Mutating a nanobody against a Streptomyces lipocalin-family protein

The target was a lipocalin/fatty-acid binding family protein from Streptomyces.

Target sequence: MQNSKWDLASSPDDPAWDTFLTAMGVSETHRKKLAKIRPSEELRISGNVWTLTTRSELGDHEITFTLGEPVPATILYGGPDGTTVFTKDGGNKLVQTFRFEGKTATIIREYSNGRMKVSCATNGVSAERWYTGG

Starting nanobody, numbered sequentially rather than by an antibody scheme: DVQLVESGGGSVQAGGSLRLSCAASGRTSNIDYLAWFRQAPGKEREFVVAIFLSVDLISYADSVKGRFTISVDNAKDTVYLQMNSLKPEDTAVYYCAAEVYNSRSGKWEYYWGLGTQVTVSS

Predicted complex (target, then binder):
């Protein structure tokens, strides 16, 4: 989990992912751009300060946080502003909730031997993505 | 505004139990996130446990998992922390926190309680 870098391995052009992005309020124009990119994620932990960086051709995005404390964020290219909370569940699971416009999305990152599974859900729809690295 | 008031702190011997309560008052109809944090003297405040009501998700810090249990009453305006098998390392001020949706502003607001002292003697 800690001090790790991950590259998207699953298809960026996935119907379940497109449906999730739609439920998050991402426009068709932005979803078409997102379907063409393979982002990377980098997690850095220094004491109680965590930094999650997502990098792609569409730019870089960084969230700095302490576990359990909400921070303002935009978590998706072309998505809404809101607040996000990160918590930890066991040694290998980073649990993220994102609150926007009275709704909630969950983003759960499960880390294991060279793979990270990202499970996203909001408003009855869900999608999974896989990253490789470590 | 929302106010959070903790109660139930005190002194107990190692191995004992305590139950903390956090009562929310004011504009409480849209509470979704409720959490407990703690801060020991000379240390930074640390996450203990949280419940996300709309998605029925509970997340515990590793140091308390299996010993502490969070629960919420039916009205979703009081949160409890059952603390069992207490250790001297659990000595801290315990804080309740909540995130509440404000439908007029369209924003989520974050509130802290004033804290309640828990002391665990060996």
């Amino acid at each position: 989990m800690q001090n790790s870098k991950w590259d998207l391995a699953s298809s960026p052009d996935d119907p379940a992912w497109d449906t999730f992005l739609t439920a998050m309020g991402v426009s068709e124009t932005h979803r078409k751009k997102l379907a063409k990119i393979r982002p990377s994620e980098e997690l850095r932990i220094s004491g109680n300060v965590w930094t999650l960086t997502t990098r792609s051709e569409l730019g870089d995005h960084e969230i700095t946080f302490t576990l359990g404390e909400p921070v303002p964020a935009t978590i998706l290219y072309g998505g809404p502003d809101g607040t996000t909370v990160f918590t930890k569940d066991g040694g290998n699971k980073l649990v993220q909730t994102f609150r926007f416009e009275g709704k909630t999305a969950t983003i759960i990152r499960e880390y294991s031997n060279g793979r990270m599974k990202v499970s996203c859900a909001t408003n009855g729809v869900s999608a999974e993505r896989w990253y490789t690295g470590g | 505004d929302v106010q959070l008031v903790e109660s139930g702190g005190g002194s107990v011997q190692a191995g004992g139990s305590l139950r903390l309560s956090c009562a929310a008052s004011g504009r409480t109809s849209n509470i979704d996130y409720l959490a407990w944090f703690r801060q020991a003297p000379g240390k930074e405040r640390e996450f203990v446990v949280a419940i996300f009501l709309s998605v029925d998700l509970i997340s515990y810090a590793d140091s308390v998992k299996g010993r502490f249990t969070i629960s919420v009453d039916n009205a979703k305006d009081t949160v409890y922390l059952q603390m069992n098998s207490l250790k001297p390392e659990d000595t801290a001020v315990y804080y309740c926190a909540a995130e509440v949706y404000n439908s007029r502003s369209g924003k989520w607001e974050y509130y802290w309680g004033l804290g309640t002292q828990v002391t665990v003697s060996s």

All structures and effects on binding described here were computed, and none was tested by experiment.

The first variant carried S59D in CDR2, replacing a serine that hydrogen-bonded to target T87. Predicted affinity fell. The aspartate kept that bond and packed against T87, and binder Y33 gained contact with target P70, but the new negative charge lay close to target D89. Repulsion between the acids probably outweighed the added packing. The starting design remained the parent sequence, the best so far and the basis for the next mutation.

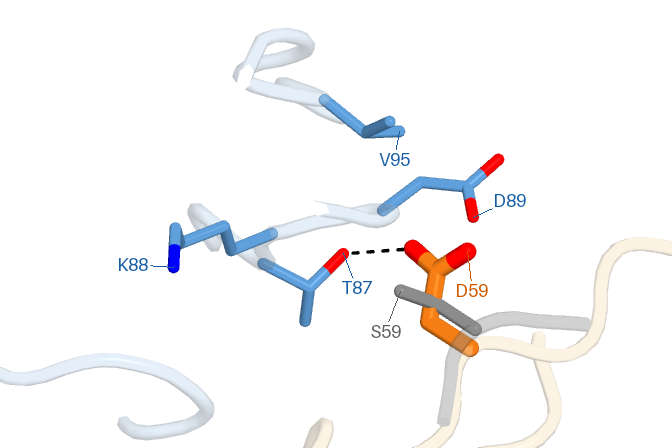
S59D near target T87, K88, D89 and V95, with the old side chain in gray, the new one in orange and target residues in blue. Throughout, dashed lines are the polar contacts of just the one model drawn; some don't hold up in repeat predictions, and the text doesn't count them.

Next came S105T, at a CDR3 serine with no lasting contact with the target. Predicted affinity was essentially unchanged, and the mutation was not kept. Threonine made no lasting contact either, so its extra methyl group presumably had nothing to bury or disturb.

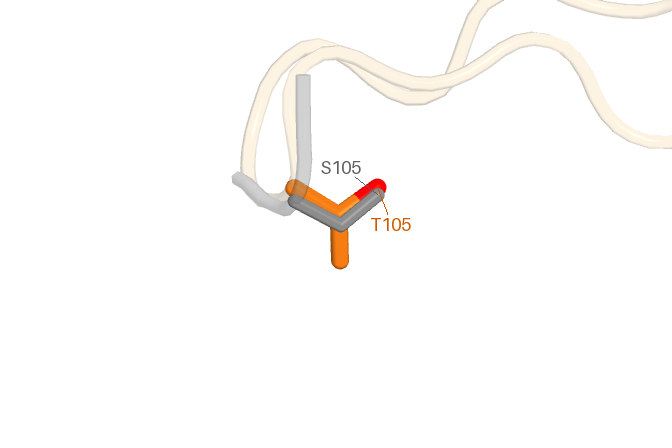
S105T, with no target residue near enough to be drawn.

E99R reversed the charge of a CDR3 glutamate that lay against target P70 and R99 and formed a salt bridge with the latter. The predicted effect was strongly negative. The nanobody could no longer be placed on the target with confidence, so its new contacts were unknown. A likely cause was that an attractive charge pair had become an arginine facing another arginine.

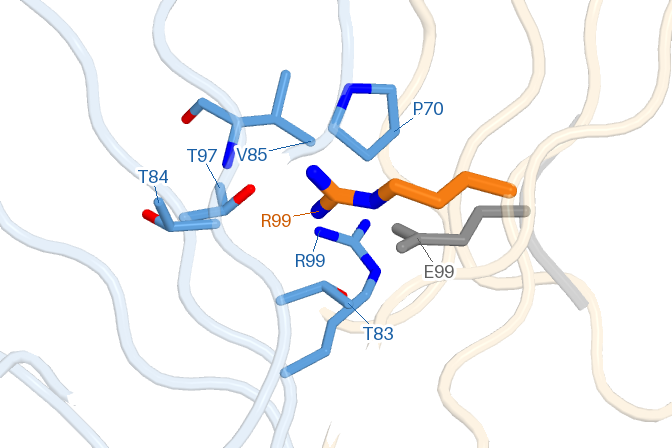
E99R laid onto the parent's pose, near target P70, T83, V85 and R99.

E99K put lysine in place of the same glutamate, the salt-bridge partner of target R99. Predicted affinity was far lower than for the parent sequence, and again no reliable binding arrangement emerged. Lysine and arginine differ in shape but share a positive charge, which suggested that charge was a large part of the problem.

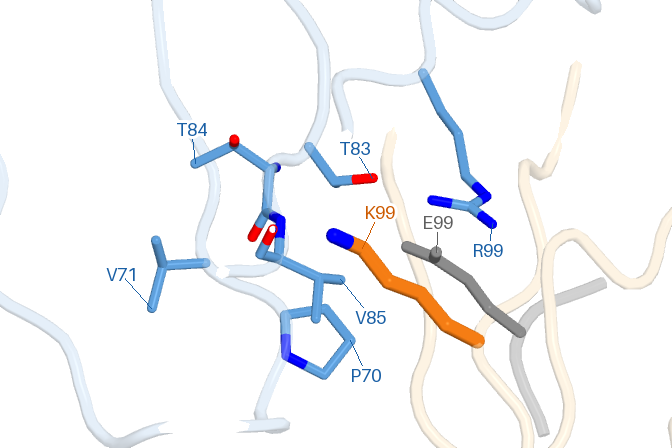
E99K laid onto the parent's pose, near target P70, T83, V85 and R99.

In CDR2, S54T altered a serine that only grazed target T104. The computed effect was about neutral, and serine was retained. Threonine brushed T104 just as lightly, so this edge of the interface seemed to accept either small hydroxyl side chain.

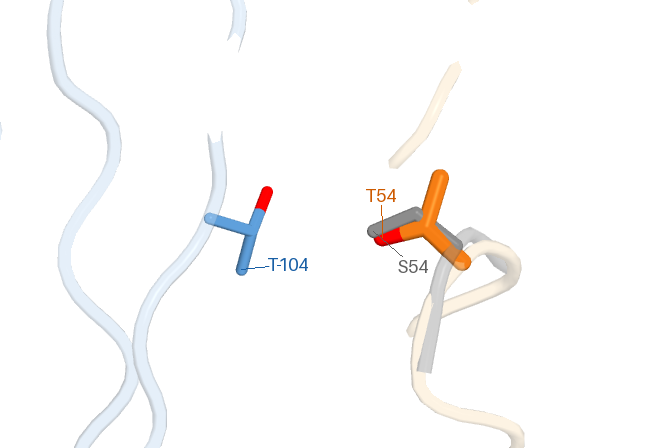
S54T beside target T104.

F52L replaced a CDR2 phenylalanine whose ring rested on the target's strand residues V85, T87 and T97. This mutation was computed to be unfavorable. Leucine only skimmed target T87, V95 and T97, while binder K65 lost its salt bridge to target D89 and binder E99 lost contact with target P70. Although still hydrophobic, leucine probably could not cover the face of the sheet as a broad, flat ring did.

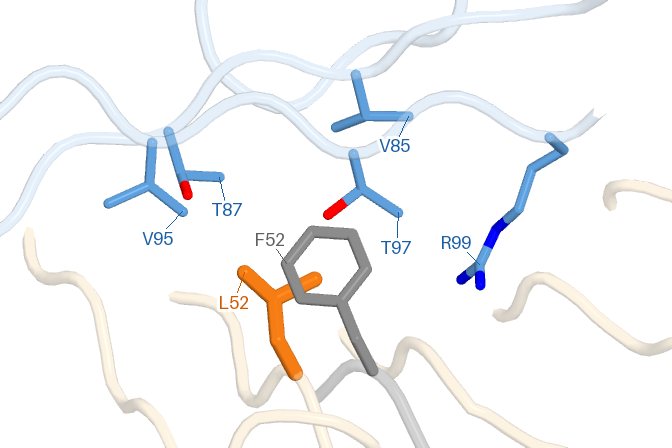
F52L with target V85, T87, V95 and T97.

Y110H changed a CDR3 tyrosine that leaned on P70, in a target loop. The variant had lower predicted affinity. Histidine still touched P70, so the contacts alone did not explain the difference. One possibility was that its smaller, more polar ring made a poorer partner for the nonpolar proline.

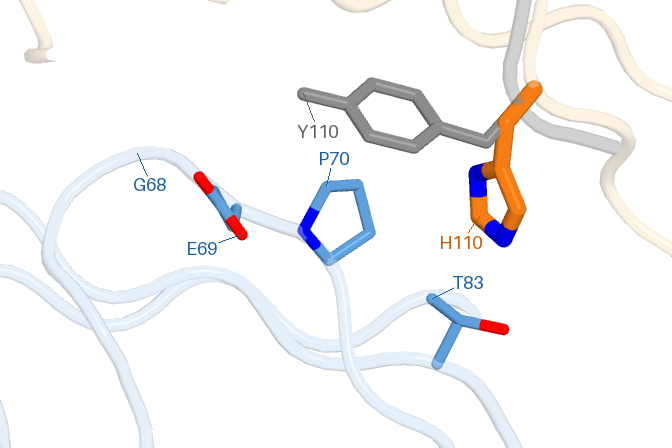
Y110H near target G68, E69, P70 and T83.

In CDR1, D32F exchanged an aspartate, salt-bridged to target R99, for phenylalanine. Predicted affinity fell sharply, and the modeled complex was too uncertain to interpret. An aromatic ring can stack against arginine, but here it apparently could not substitute for a negative charge. Together with the variants at binder position 99, this suggested that target R99 favored acidic partners from both CDR1 and CDR3.

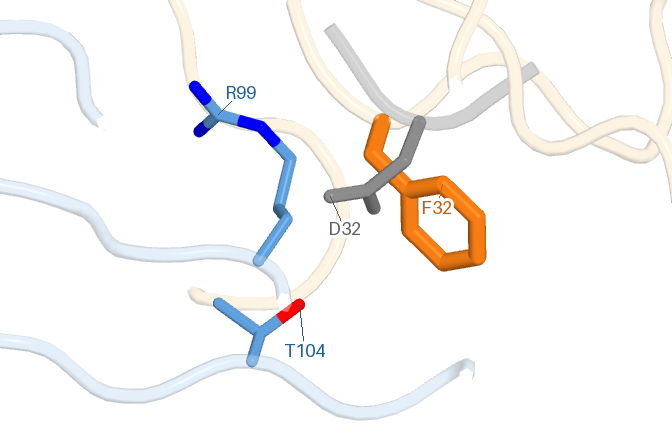
D32F with target R99 and T104.

V55S placed serine at a CDR2 position where valine packed against target T106. The predicted effect was negative. Serine held no stable contact, and the interface also lost the packing of binder F52 on target V85 and the salt bridge from binder K65 to target D89. The valine's small hydrophobic contact may have helped seat the whole loop.

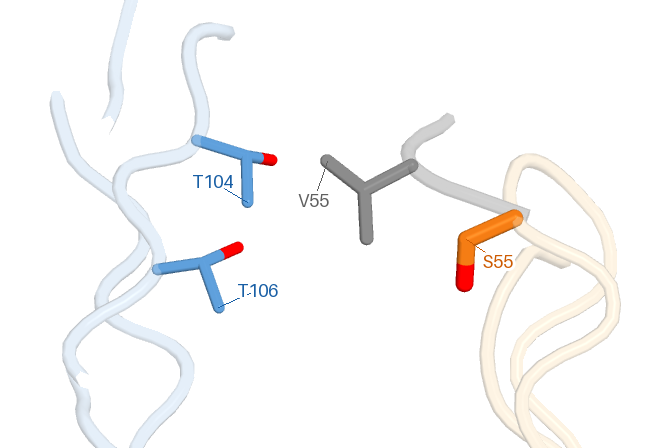
V55S near target T104 and T106.

W108S removed most of the bulk from a CDR3 tryptophan that lay against target R99. Predicted affinity stayed about level, so the parent sequence was unchanged. Serine instead touched and hydrogen-bonded to target T83, and binder D62 gained a hydrogen bond to the backbone of target G90. These polar gains plausibly offset the lost ring, showing how a neutral result can conceal an exchange of interactions.

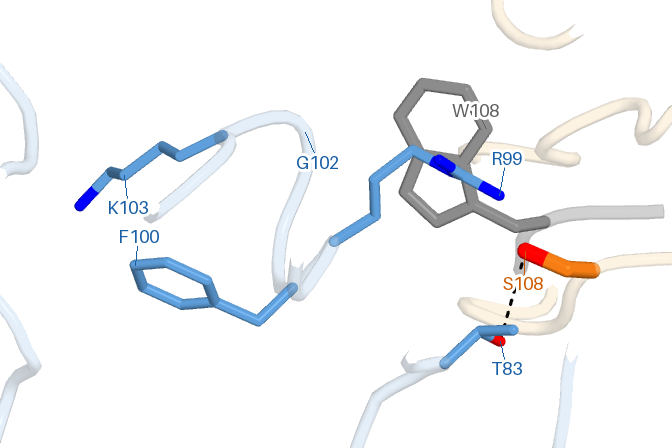
W108S among target T83, R99, F100 and G102.

Y33V targeted a CDR1 tyrosine that hydrogen-bonded to the backbone of target G68 and packed against target V85. It was computed to be highly unfavorable, leaving no trustworthy model of the bound state. Valine is short and has no hydroxyl, so it probably could neither span the distance nor replace the hydrogen bond.

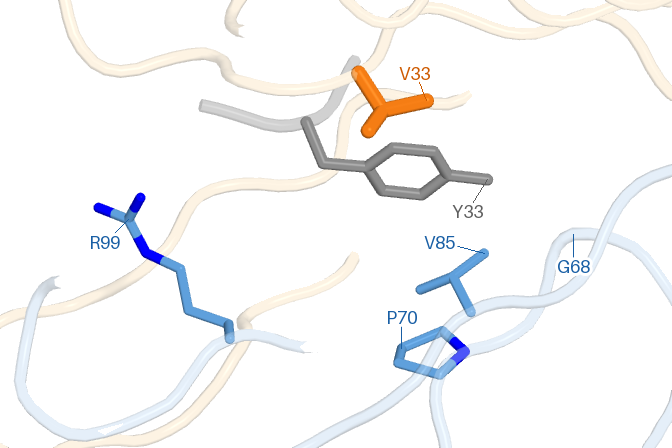
Y33V with target G68, P70, V85 and R99.

S54H returned to the CDR2 serine at the fringe of target T104. Predicted affinity was lower, even though histidine made fuller contact with T104. The contacts offered no clear cause, though fitting a larger polar ring there may have cost more in crowding or lost hydration than the packing repaid.

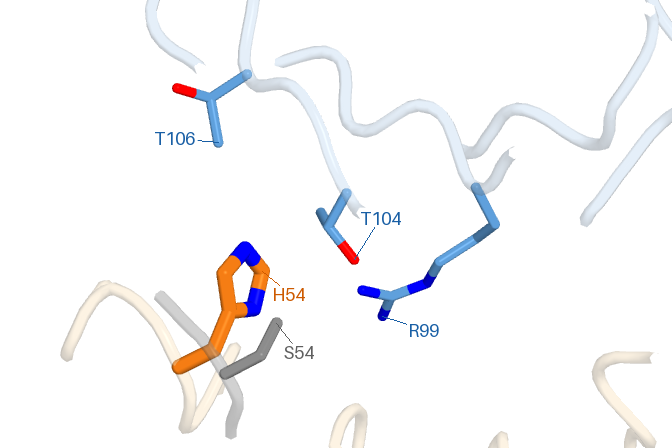
S54H near target R99, T104 and T106.

I31A shortened a CDR1 isoleucine that had no persistent contact with the target. Predicted affinity rose, and this variant became the parent sequence. Alanine did not engage the target either. Elsewhere, binder D62 gained a hydrogen bond to the backbone of target G90, and binder Y101 lost contact with target G102. These shifts did not clearly account for the gain. The effect was probably indirect, perhaps through how the loop presented the neighboring binder residues D32 and Y33.

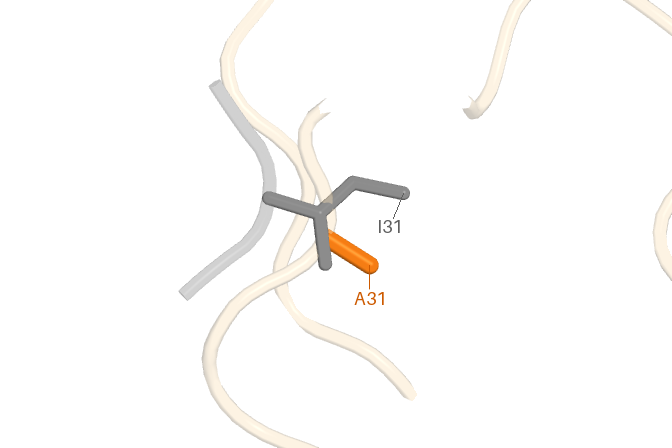
I31A, with no target residue close enough to appear.

On the new parent sequence, Y33R replaced the tyrosine that touched target G68 and V85 and hydrogen-bonded to the G68 backbone. Predicted affinity fell steeply, and the nanobody's placement became uncertain. Arginine had the length that valine lacked, but it offered no aromatic ring and may have brought positive charge too near target R99. Both substitutions pointed to a need for tyrosine's particular chemistry.

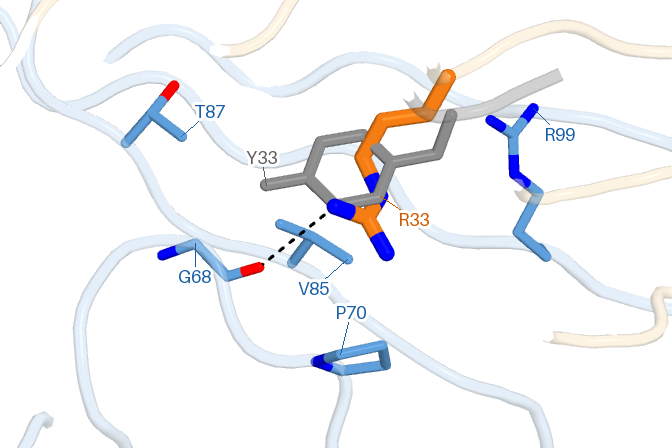
Y33R with target G68, P70, V85 and R99.

Y110M substituted methionine for the CDR3 tyrosine, which in this parent sequence contacted target E69 and P70 and hydrogen-bonded to the backbone of target G68. The predicted effect was large and negative. Methionine retained only the P70 contact. Binder D62 lost a hydrogen bond to the backbone of target G91, and binder W112 came away from target E69. New packing of binder F47 on target G68 and binder S59 on target T87 evidently did not compensate. A flexible, unbranched chain may have supported this target loop poorly.

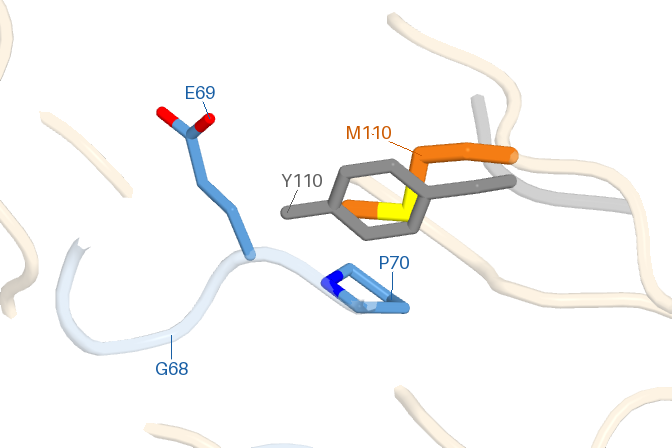
Y110M beside target G68, E69 and P70.

W108Y put tyrosine in place of the CDR3 tryptophan resting on target R99. Predicted affinity was much higher, and the mutation joined I31A in the parent sequence. Tyrosine kept the R99 contact, added packing against target T83 and F100, and hydrogen-bonded to the backbone of target F100 and G102. Other contacts rearranged too: binder Y33, for example, shifted its packing from target G68 to P70, and binder D62 lost its bond to target G90. The likely advantage was that tyrosine combined a ring against the arginine with a hydroxyl that reached the backbone, a pairing neither tryptophan nor serine had supplied.

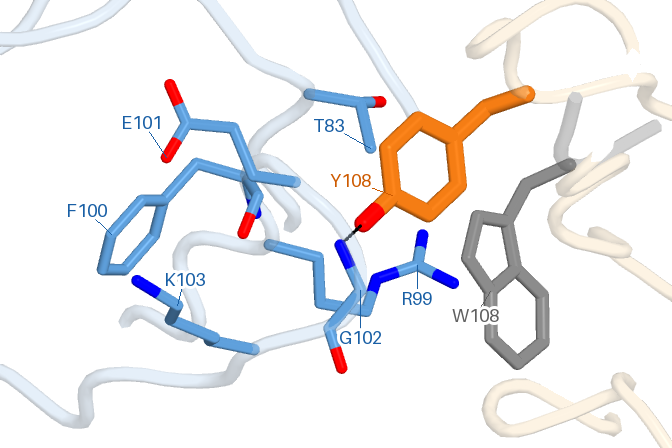
W108Y among target T83, R99, F100, E101 and G102.

Y110L introduced leucine where the CDR3 tyrosine now contacted only target P70. The change was computed to be favorable and was carried forward. Leucine also rested on P70, so the contacts left the gain unexplained. Its compact, branched, nonpolar shape may have suited proline better than polar histidine or flexible methionine. However, those residues had been tried before W108Y was present, so the differing backgrounds may also have mattered.

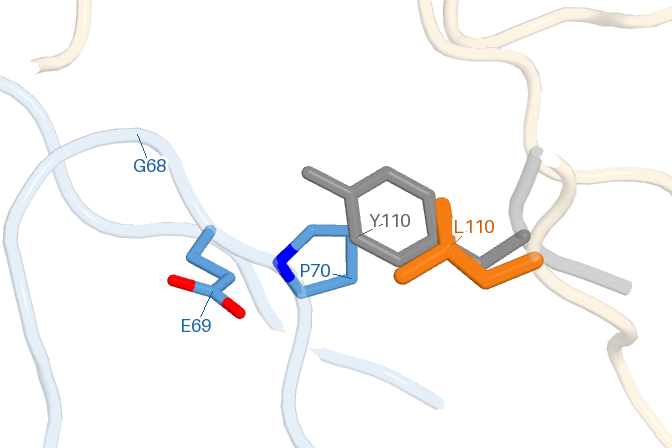
Y110L beside target G68, E69 and P70.

E99V placed a neutral side chain at the CDR3 glutamate, which by then packed against target P70, T83 and R99, hydrogen-bonded to T83 and formed the salt bridge with R99. Predicted affinity fell by a wide margin, and glutamate was retained. Valine touched only P70. Although binder F52 gained contact with target T87, binder Y108 lost its packing on target F100 and its backbone bonds to target F100 and G102. The glutamate therefore seemed both to pair with the arginine and to help position the tyrosine, making its removal costly even without a charge reversal.

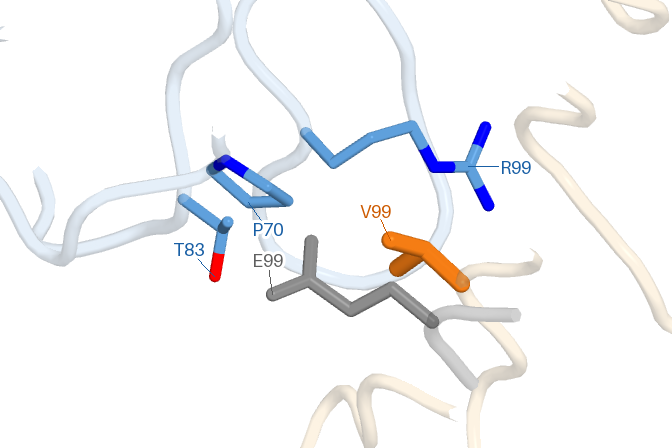
E99V with target P70, T83 and R99.

The best design overall combined I31A, W108Y and Y110L. Its predicted affinity was far higher than that of the starting nanobody, and its interface was modeled with confidence.

Final sequence: DVQLVESGGGSVQAGGSLRLSCAASGRTSNADYLAWFRQAPGKEREFVVAIFLSVDLISYADSVKGRFTISVDNAKDTVYLQMNSLKPEDTAVYYCAAEVYNSRSGKYELYWGLGTQVTVSS

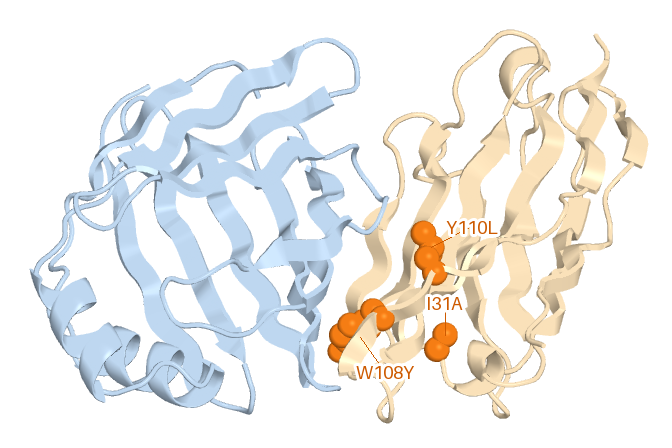
The final complex, with the target in pale blue, the binder in pale orange and side chains that differ from the start as orange spheres.

Taken together, the predictions favored a binder that met target R99 with acidic side chains at binder positions 32 and 99. They favored tyrosines at binder positions 33 and 108, where a ring could pack while a hydroxyl reached the target backbone, at G68 for the former and at F100 and G102 for the latter. Across the target's strands, the preferred CDR2 residues were aromatic F52, hydrophobic V55 and small hydroxyl side chains at 54 and 59. Alanine was favored over isoleucine at binder position 31, and with Y108 present, leucine at 110 suited target P70. The framework also packed against the target through F37 and F47, and its R45, D62 and K65 paired with target E69, K88 and D89, though no variant tested those positions.

The predictions disfavored removing either acid beside target R99, placing positive charge at binder position 33 or 99, and adding negative charge near target D89. They also argued against giving up the rings at binder positions 33 and 52, serine at 55, histidine at 54, and histidine or methionine at 110.